Designing a minibinder against a DUF2017 protein

The target is a DUF2017 domain-containing protein from Actinomycetes, possibly just one domain of it. Its binding site is mostly helical, with adjoining loops, and mixes hydrophobic and charged side chains.

Target sequence: MKPFRAARSGELVARLERAEAGILGLLLDQLEQLLTADLDDVGDDPVLGRLFPDGHRSDPELAADYRELTESSLRSAKGDDLAMVRASLPAEGGEVRLDADQAGAWLRTSNDLRLALGTRLDISEETEPPEEVAGEEDQQLAVYYWLTAVQGSLVDALVASRSGRR

Starting binder, 85 residues: SIKDEVLDLYLEVLRFKKEKGNKYFNEMYKIESYFSQLLRSDDEKINFEFIKEALKEFIENVEDEEAKEFAKEILEKLEKVEEKA

Here is the predicted structure of the unmutated complex.
Amino acid sequence: MKPFRAARSGELVARLERAEAGILGLLLDQLEQLLTADLDDVGDDPVLGRLFPDGHRSDPELAADYRELTESSLRSAKGDDLAMVRASLPAEGGEVRLDADQAGAWLRTSNDLRLALGTRLDISEETEPPEEVAGEEDQQLAVYYWLTAVQGSLVDALVASRSGRR
Amino acid sequence: SIKDEVLDLYLEVLRFKKEKGNKYFNEMYKIESYFSQLLRSDDEKINFEFIKEALKEFIENVEDEEAKEFAKEILEKLEKVEEKA
Repeated sequence: MKPFRAARSGELVARLERAEAGILGLLLDQLEQLLTADLDDVGDDPVLGRLFPDGHRSDPELAADYRELTESSLRSAKGDDLAMVRASLPAEGGEVRLDADQAGAWLRTSNDLRLALGTRLDISEETEPPEEVAGEEDQQLAVYYWLTAVQGSLVDALVASRSGRR
Repeated sequence: SIKDEVLDLYLEVLRFKKEKGNKYFNEMYKIESYFSQLLRSDDEKINFEFIKEALKEFIENVEDEEAKEFAKEILEKLEKVEEKA
């Protein structure tokens, strides 16, 4: 891919290969399934705990009430961001050109994707990039580092764009 | 706007994470999630208490002095944004 950069218009621009656009589309599908799944079907998924952290951990009953009251609204907001990312993603790869609202949706959704995948892969300080991509776990780990690089370039481009406007 | 200032702080946090690699993946996820949640909130419903609590928890539990000072700086800036809200 060509990483995100700030254009003179204030838009953020990147270029995805076809394979990269396909991978991101798959990750968006997986996140959408997680966000729309029946709570009874998903149980105590640790990914959901990180996407919807509790505010009242010292009192489990209050924590459950808080999560119920805010979780539905946040699920809807995450779904709106995801839809905006999907709409701005070229299915066969190519240029990605984002205005401020789209860049925000990409920033927040890429964070959701990184947390979800990283939690499932048990990412820690000791985790290292794979030297060769031979198995499914190595492939998922490579995708995690790719997402990290994508978000990092988006962050740098946003900082550059906003510094010039102060 | 308040959301623009919050976004700038979120970008600082994400850059710090980028510089540290995987080091704080498990320690900073609440900070990341609460910033993201705050950016998604309606302006009239902005609640800074959860992210402030997450920053204080990180400051108390992390041993690295550089990371402590970063989080204290973010907390101080966030409190100034809160005063404008």

All structures and binding effects here are inferred by computation, not observed. Each mutant changes the binder and is compared with the baseline, the best design so far.

1. What happens with alanine in place of Leu14 and phenylalanine in place of Leu39? Prediction: The modelled interface deteriorates. On binder helix 1, Ala14 keeps target Val155 but no longer reaches Leu107. On helix 2, Phe39 meets target Arg108 more fully, which apparently cannot offset the lost hydrophobic contact.

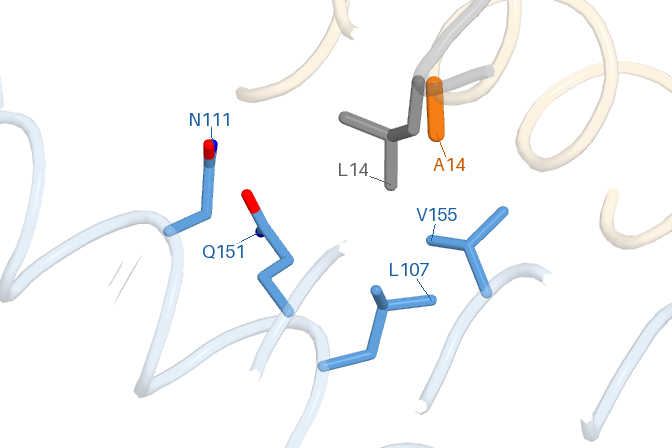
Alanine (orange) in place of Leu14 (gray), with target residues including Leu107 and Val155 in blue. Each close-up shows one of several predicted models, with close polar atoms joined by dashes; the description keeps to bonds found in a majority of the models.

2. What about lysine in place of both Leu7 and Glu32? Prediction: The mutant ranks far lower. Lys7 largely loses leucine's contact with target Arg162. Lys32, on helix 2, gains a hydrogen bond to target Asn111 but sits near Arg114. Adding positive charge beside arginines probably causes repulsion.

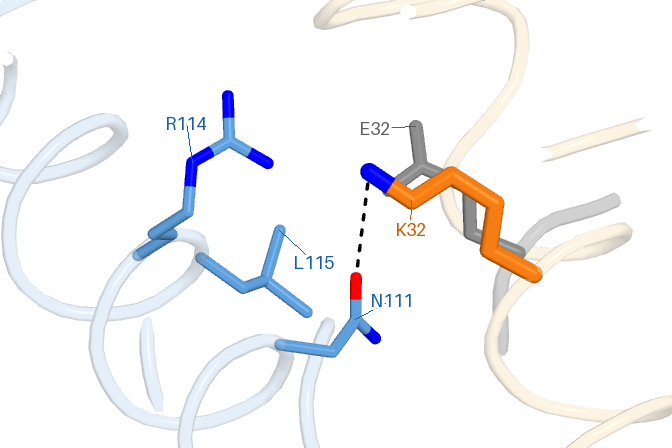
Lysine in place of Glu32, with target Asn111, Arg114 and Leu115.

3. How does the binder fare with histidine in place of Tyr10 and leucine in place of Phe25? Prediction: It comes out behind. His10 only grazes target Leu107, where tyrosine rests. Leu25, on helix 2, keeps target Ile123 but loses Leu115 and Gly118. Both smaller side chains seem to cover less hydrophobic surface.

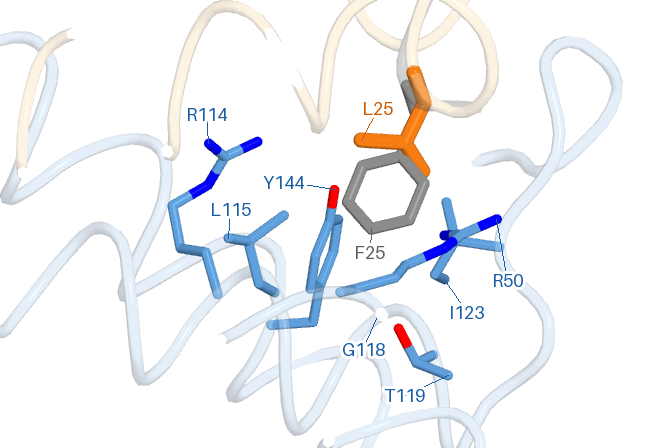
Leucine in place of Phe25, with target Leu115, Gly118 and Ile123.

4. What follows from tryptophan in place of Asn22 and leucine in place of Glu32? Prediction: The effect is neutral. On helix 2, Asn22's contact with target Ile123 and hydrogen bonds to Tyr144 and Tyr145 give way to tryptophan lying against Arg114, Thr148 and Gly152, perhaps an even trade. Position 32 stays peripheral.

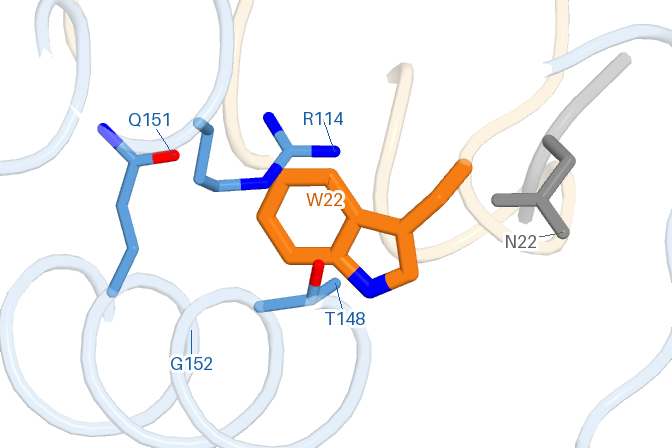
Tryptophan in place of Asn22, the old binder overlaid on the new pose, with target Arg114, Thr148 and Gly152.

5. And methionine in place of Leu11, with tyrosine in place of Phe50? Prediction: The pair is deleterious. Leu11 nestles among target Leu107, Val155, Leu158 and Val159; flexible methionine loses Leu107, suggesting a poorer fit. On helix 3, Tyr50 keeps phenylalanine's contacts with target Gly55 and Tyr66.

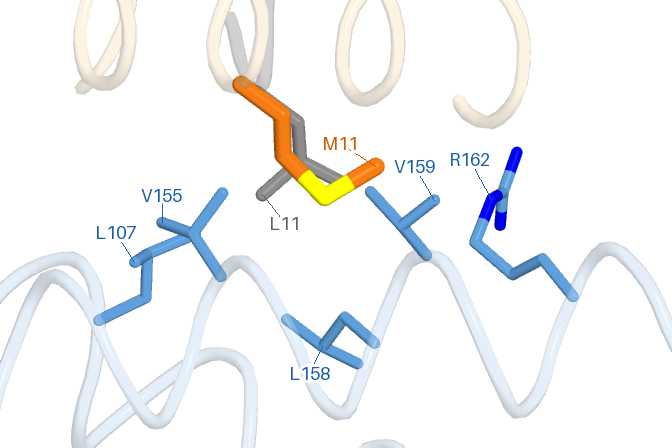
Methionine in place of Leu11, with target Leu107, Val155, Leu158 and Val159.

6. What do glutamine in place of Leu7 and phenylalanine in place of Tyr10 do? Prediction: The modelled interface improves, and this mutant becomes the baseline. Position 7 shifts from target Arg162 to Leu107, while Phe10 keeps Leu107 and adds Asn111. Binder Glu32 also hydrogen-bonds to Asn111. Shedding the hydroxyl may let the ring settle better, but neither change is tested alone.

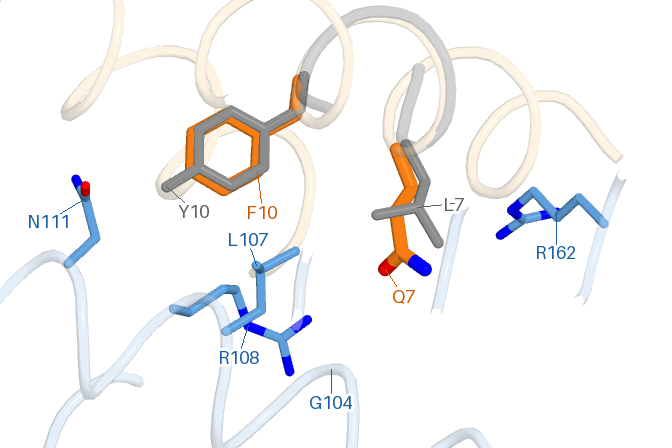
Glutamine in place of Leu7 and phenylalanine in place of Tyr10, with target Leu107, Asn111 and Arg162.

7. What about lysine in place of Arg15 and phenylalanine in place of Lys30? Prediction: The ranking holds steady. Lys15 loses arginine's salt bridge to target Asp156 and contact with Val159, and just brushes Val155. Position 30, on helix 2, is marginal with either residue. The bridge seems dispensable.

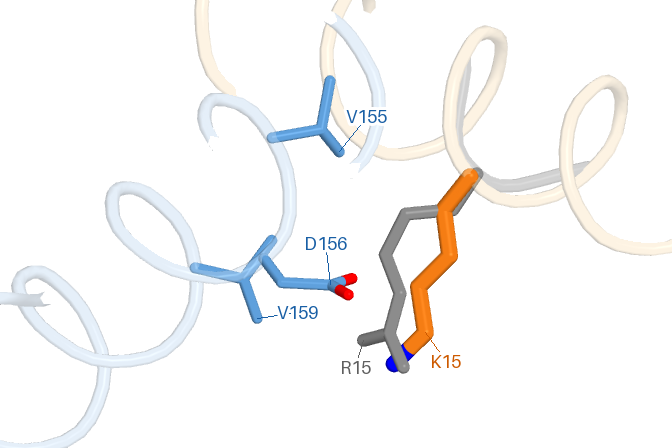
Lysine in place of Arg15, with target Val155, Asp156 and Val159.

8. How do histidine in place of Arg15 and alanine in place of Ser36 fare? Prediction: They are neutral. His15 also gives up the salt bridge, only skimming target Val155 and Asp156. On helix 2, Ala36 meets target Arg108 as serine does, so the hydroxyl appears unnecessary.

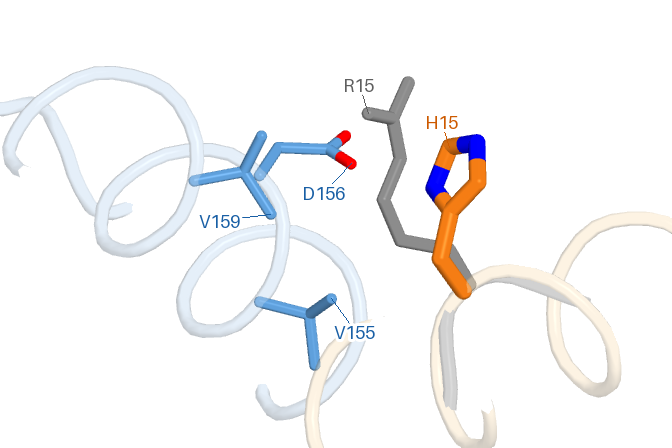
Histidine in place of Arg15, with target Val155, Asp156 and Val159.

9. What comes of asparagine in place of Lys18 and arginine in place of Ser33? Prediction: The mutant finishes about level. Asn18, on helix 1, loses the salt bridge to target Asp156. Arg33, on helix 2, extends serine's hydrogen bonding from the backbone of target Arg50 to Gly49 and Phe52. Gain and loss may cancel.

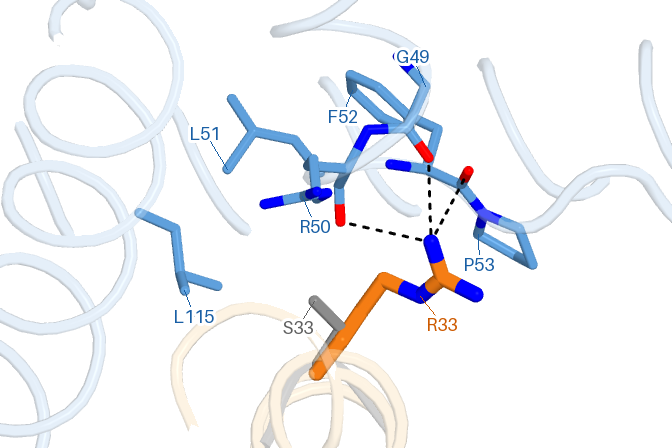
Arginine in place of Ser33, with target Gly49, Arg50, Phe52 and Pro53.

10. What happens with tyrosine in place of Leu11 and phenylalanine in place of Tyr34? Prediction: The effect is negative. Tyr11 exchanges target Val155 for Arg162, perhaps being too bulky for leucine's niche. On helix 2, Phe34 stays against target Pro53 but, lacking a hydroxyl, loses the backbone hydrogen bonds to Pro53, Asp54 and Gly55.

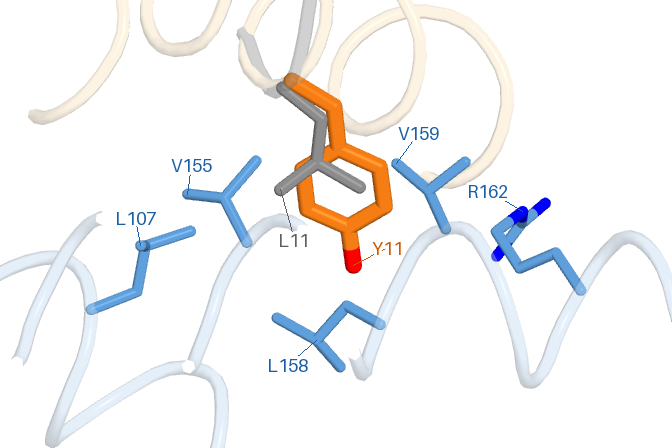
Tyrosine in place of Leu11, with target Leu107, Val155 and Arg162.

11. And aspartate in place of Asn26, with methionine in place of Tyr34? Prediction: The modelled interface is about as good. On helix 2, Asp26 trades hydrogen bonds to target Arg50 and the Ile123 backbone for a salt bridge to Arg50. Met34 lies against target Pro53 and Gly55 without tyrosine's hydrogen bonds, so those may be expendable.

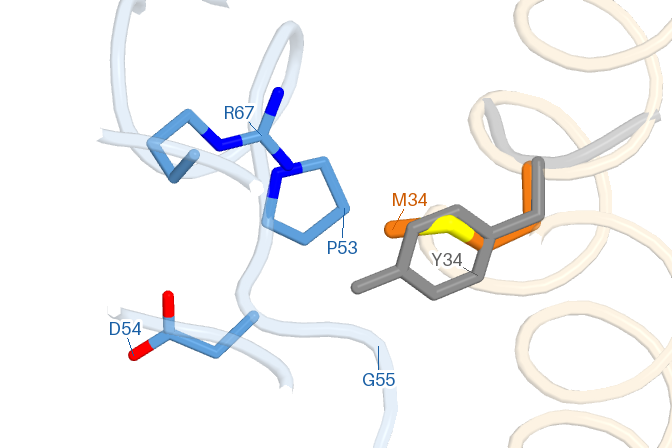
Methionine in place of Tyr34, with target Pro53, Asp54 and Gly55.

12. What do arginine in place of Lys18 and glutamine in place of Tyr34 do? Prediction: The mutant comes out ahead and becomes the baseline. Arg18 preserves the salt bridge to target Asp156 and adds a hydrogen bond to the Gly152 backbone. Slimmer Gln34 retains contact and a backbone hydrogen bond with target Pro53, releasing Asp54 and Gly55. Either change could be responsible.

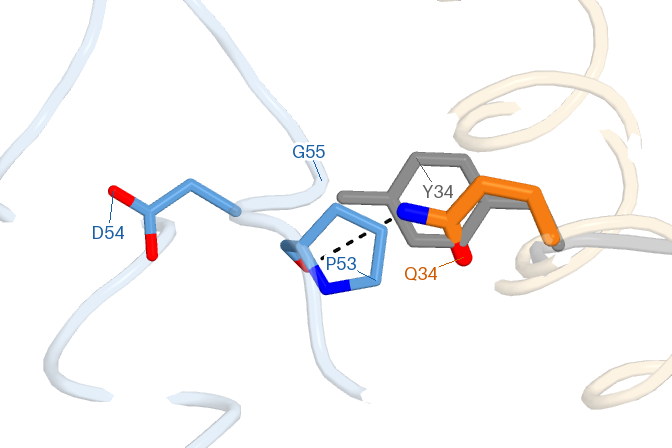
Glutamine in place of Tyr34, with target Pro53, Asp54 and Gly55.

13. What about valine in place of Leu11 and tyrosine in place of Lys23? Prediction: This mutant ranks lower. Shorter Val11 scarcely reaches leucine's hydrophobic partners. On helix 2, Tyr23 still touches target Glu125 but cannot form lysine's salt bridge. Both losses may contribute.

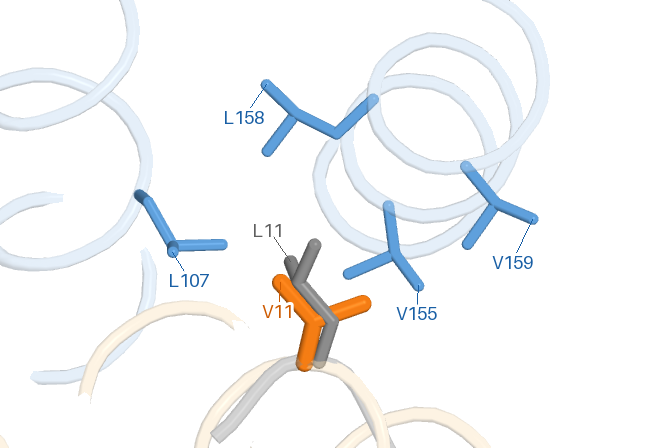
Valine in place of Leu11, with target Leu107, Val155, Leu158 and Val159.

14. How do leucine in place of Tyr29 and glutamate in place of Lys56 fare? Prediction: They are deleterious. Leu29, on helix 2, keeps target Arg50 and Leu115, and position 56, on helix 3, remains at the edge of target Arg57. These contacts explain little, though nearby binder Phe25 loses target Leu115 and Thr119.

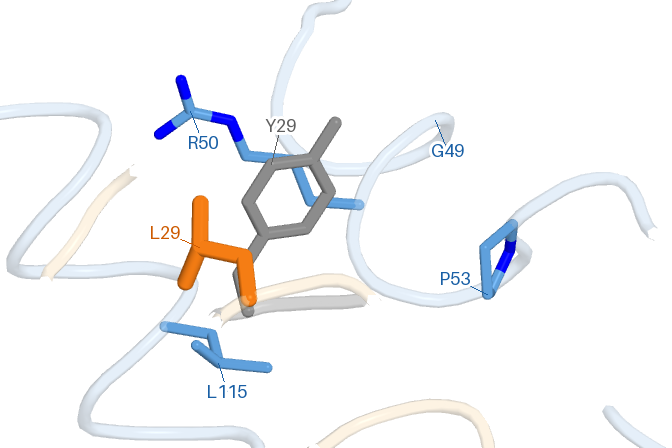
Leucine in place of Tyr29, with target Arg50 and Leu115.

15. What follows from tyrosine in place of both Ser36 and Phe50? Prediction: The ranking is essentially unchanged. Tyr36 reaches beyond target Arg108 to Lys78, Asp112 and Asp81, hydrogen-bonding to Asp81. Tyr50 adds target His56. The extra contacts bring no net gain, possibly because others are lost elsewhere.

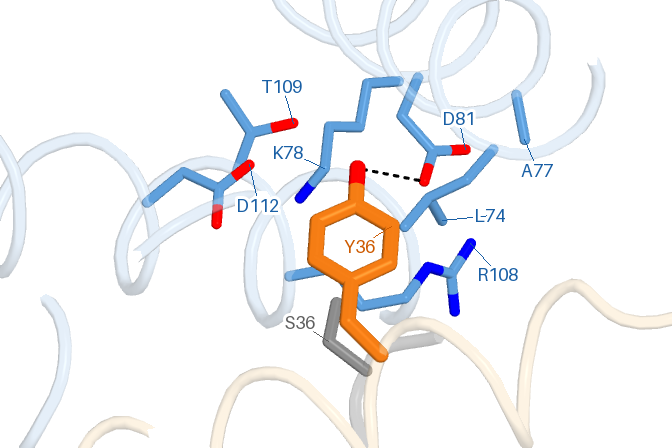
Tyrosine in place of Ser36, with target Lys78, Asp81, Arg108 and Asp112.

16. And tyrosine in place of Arg40, with leucine in place of Phe50? Prediction: The modelled interface deteriorates. On helix 2, Tyr40 escapes the like charge of target Arg108 but exchanges the Asp81 salt bridge for a hydrogen bond. Leu50 keeps target Gly55 and Tyr66. The lost bridge or the lost aromatic ring could be responsible.

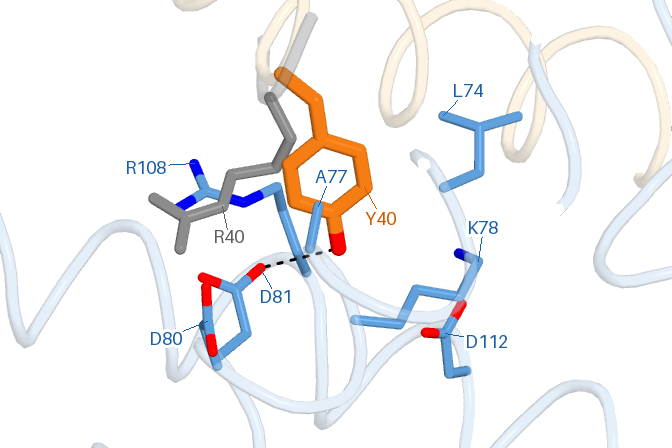
Tyrosine in place of Arg40, with target Ala77, Asp81 and Arg108.

The best design carries Gln7, Phe10, Arg18 and Gln34. It ranks above the start, with a confidently predicted interface.

Final binder: SIKDEVQDLFLEVLRFKREKGNKYFNEMYKIESQFSQLLRSDDEKINFEFIKEALKEFIENVEDEEAKEFAKEILEKLEKVEEKA

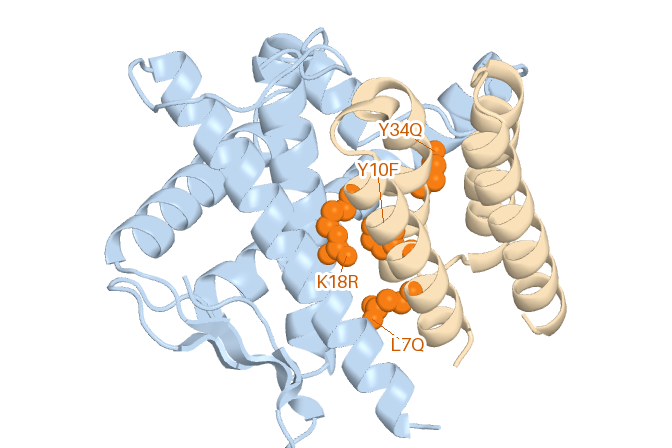
The final complex, target pale blue and binder pale orange, with changed side chains as orange spheres.

What does this target want? Since every mutant pairs changes, single positions are judged by inference. The predictions favor a well-fitted hydrophobic face on binder helix 1, with Phe10, Leu11 and Leu14 covering the patch around target Leu107 and Val155, and uncharged Gln7 alongside. All mutants replacing Leu11 come out behind.

They also favor aromatic binder residues at 25 and 29, near target Leu115, and at 50, against target Tyr66. The preferred polar pairings, binder first, are Arg18 with Asp156 and Gly152, Gln34 with Pro53, Arg40 with Asp81, and perhaps Lys23 with Glu125. Binder positions 15, 22, 26, 30, 33 and 36 appear tolerant. The predictions discourage shrinking the hydrophobic anchors and, most strongly, putting lysines beside target Arg114 and Arg162.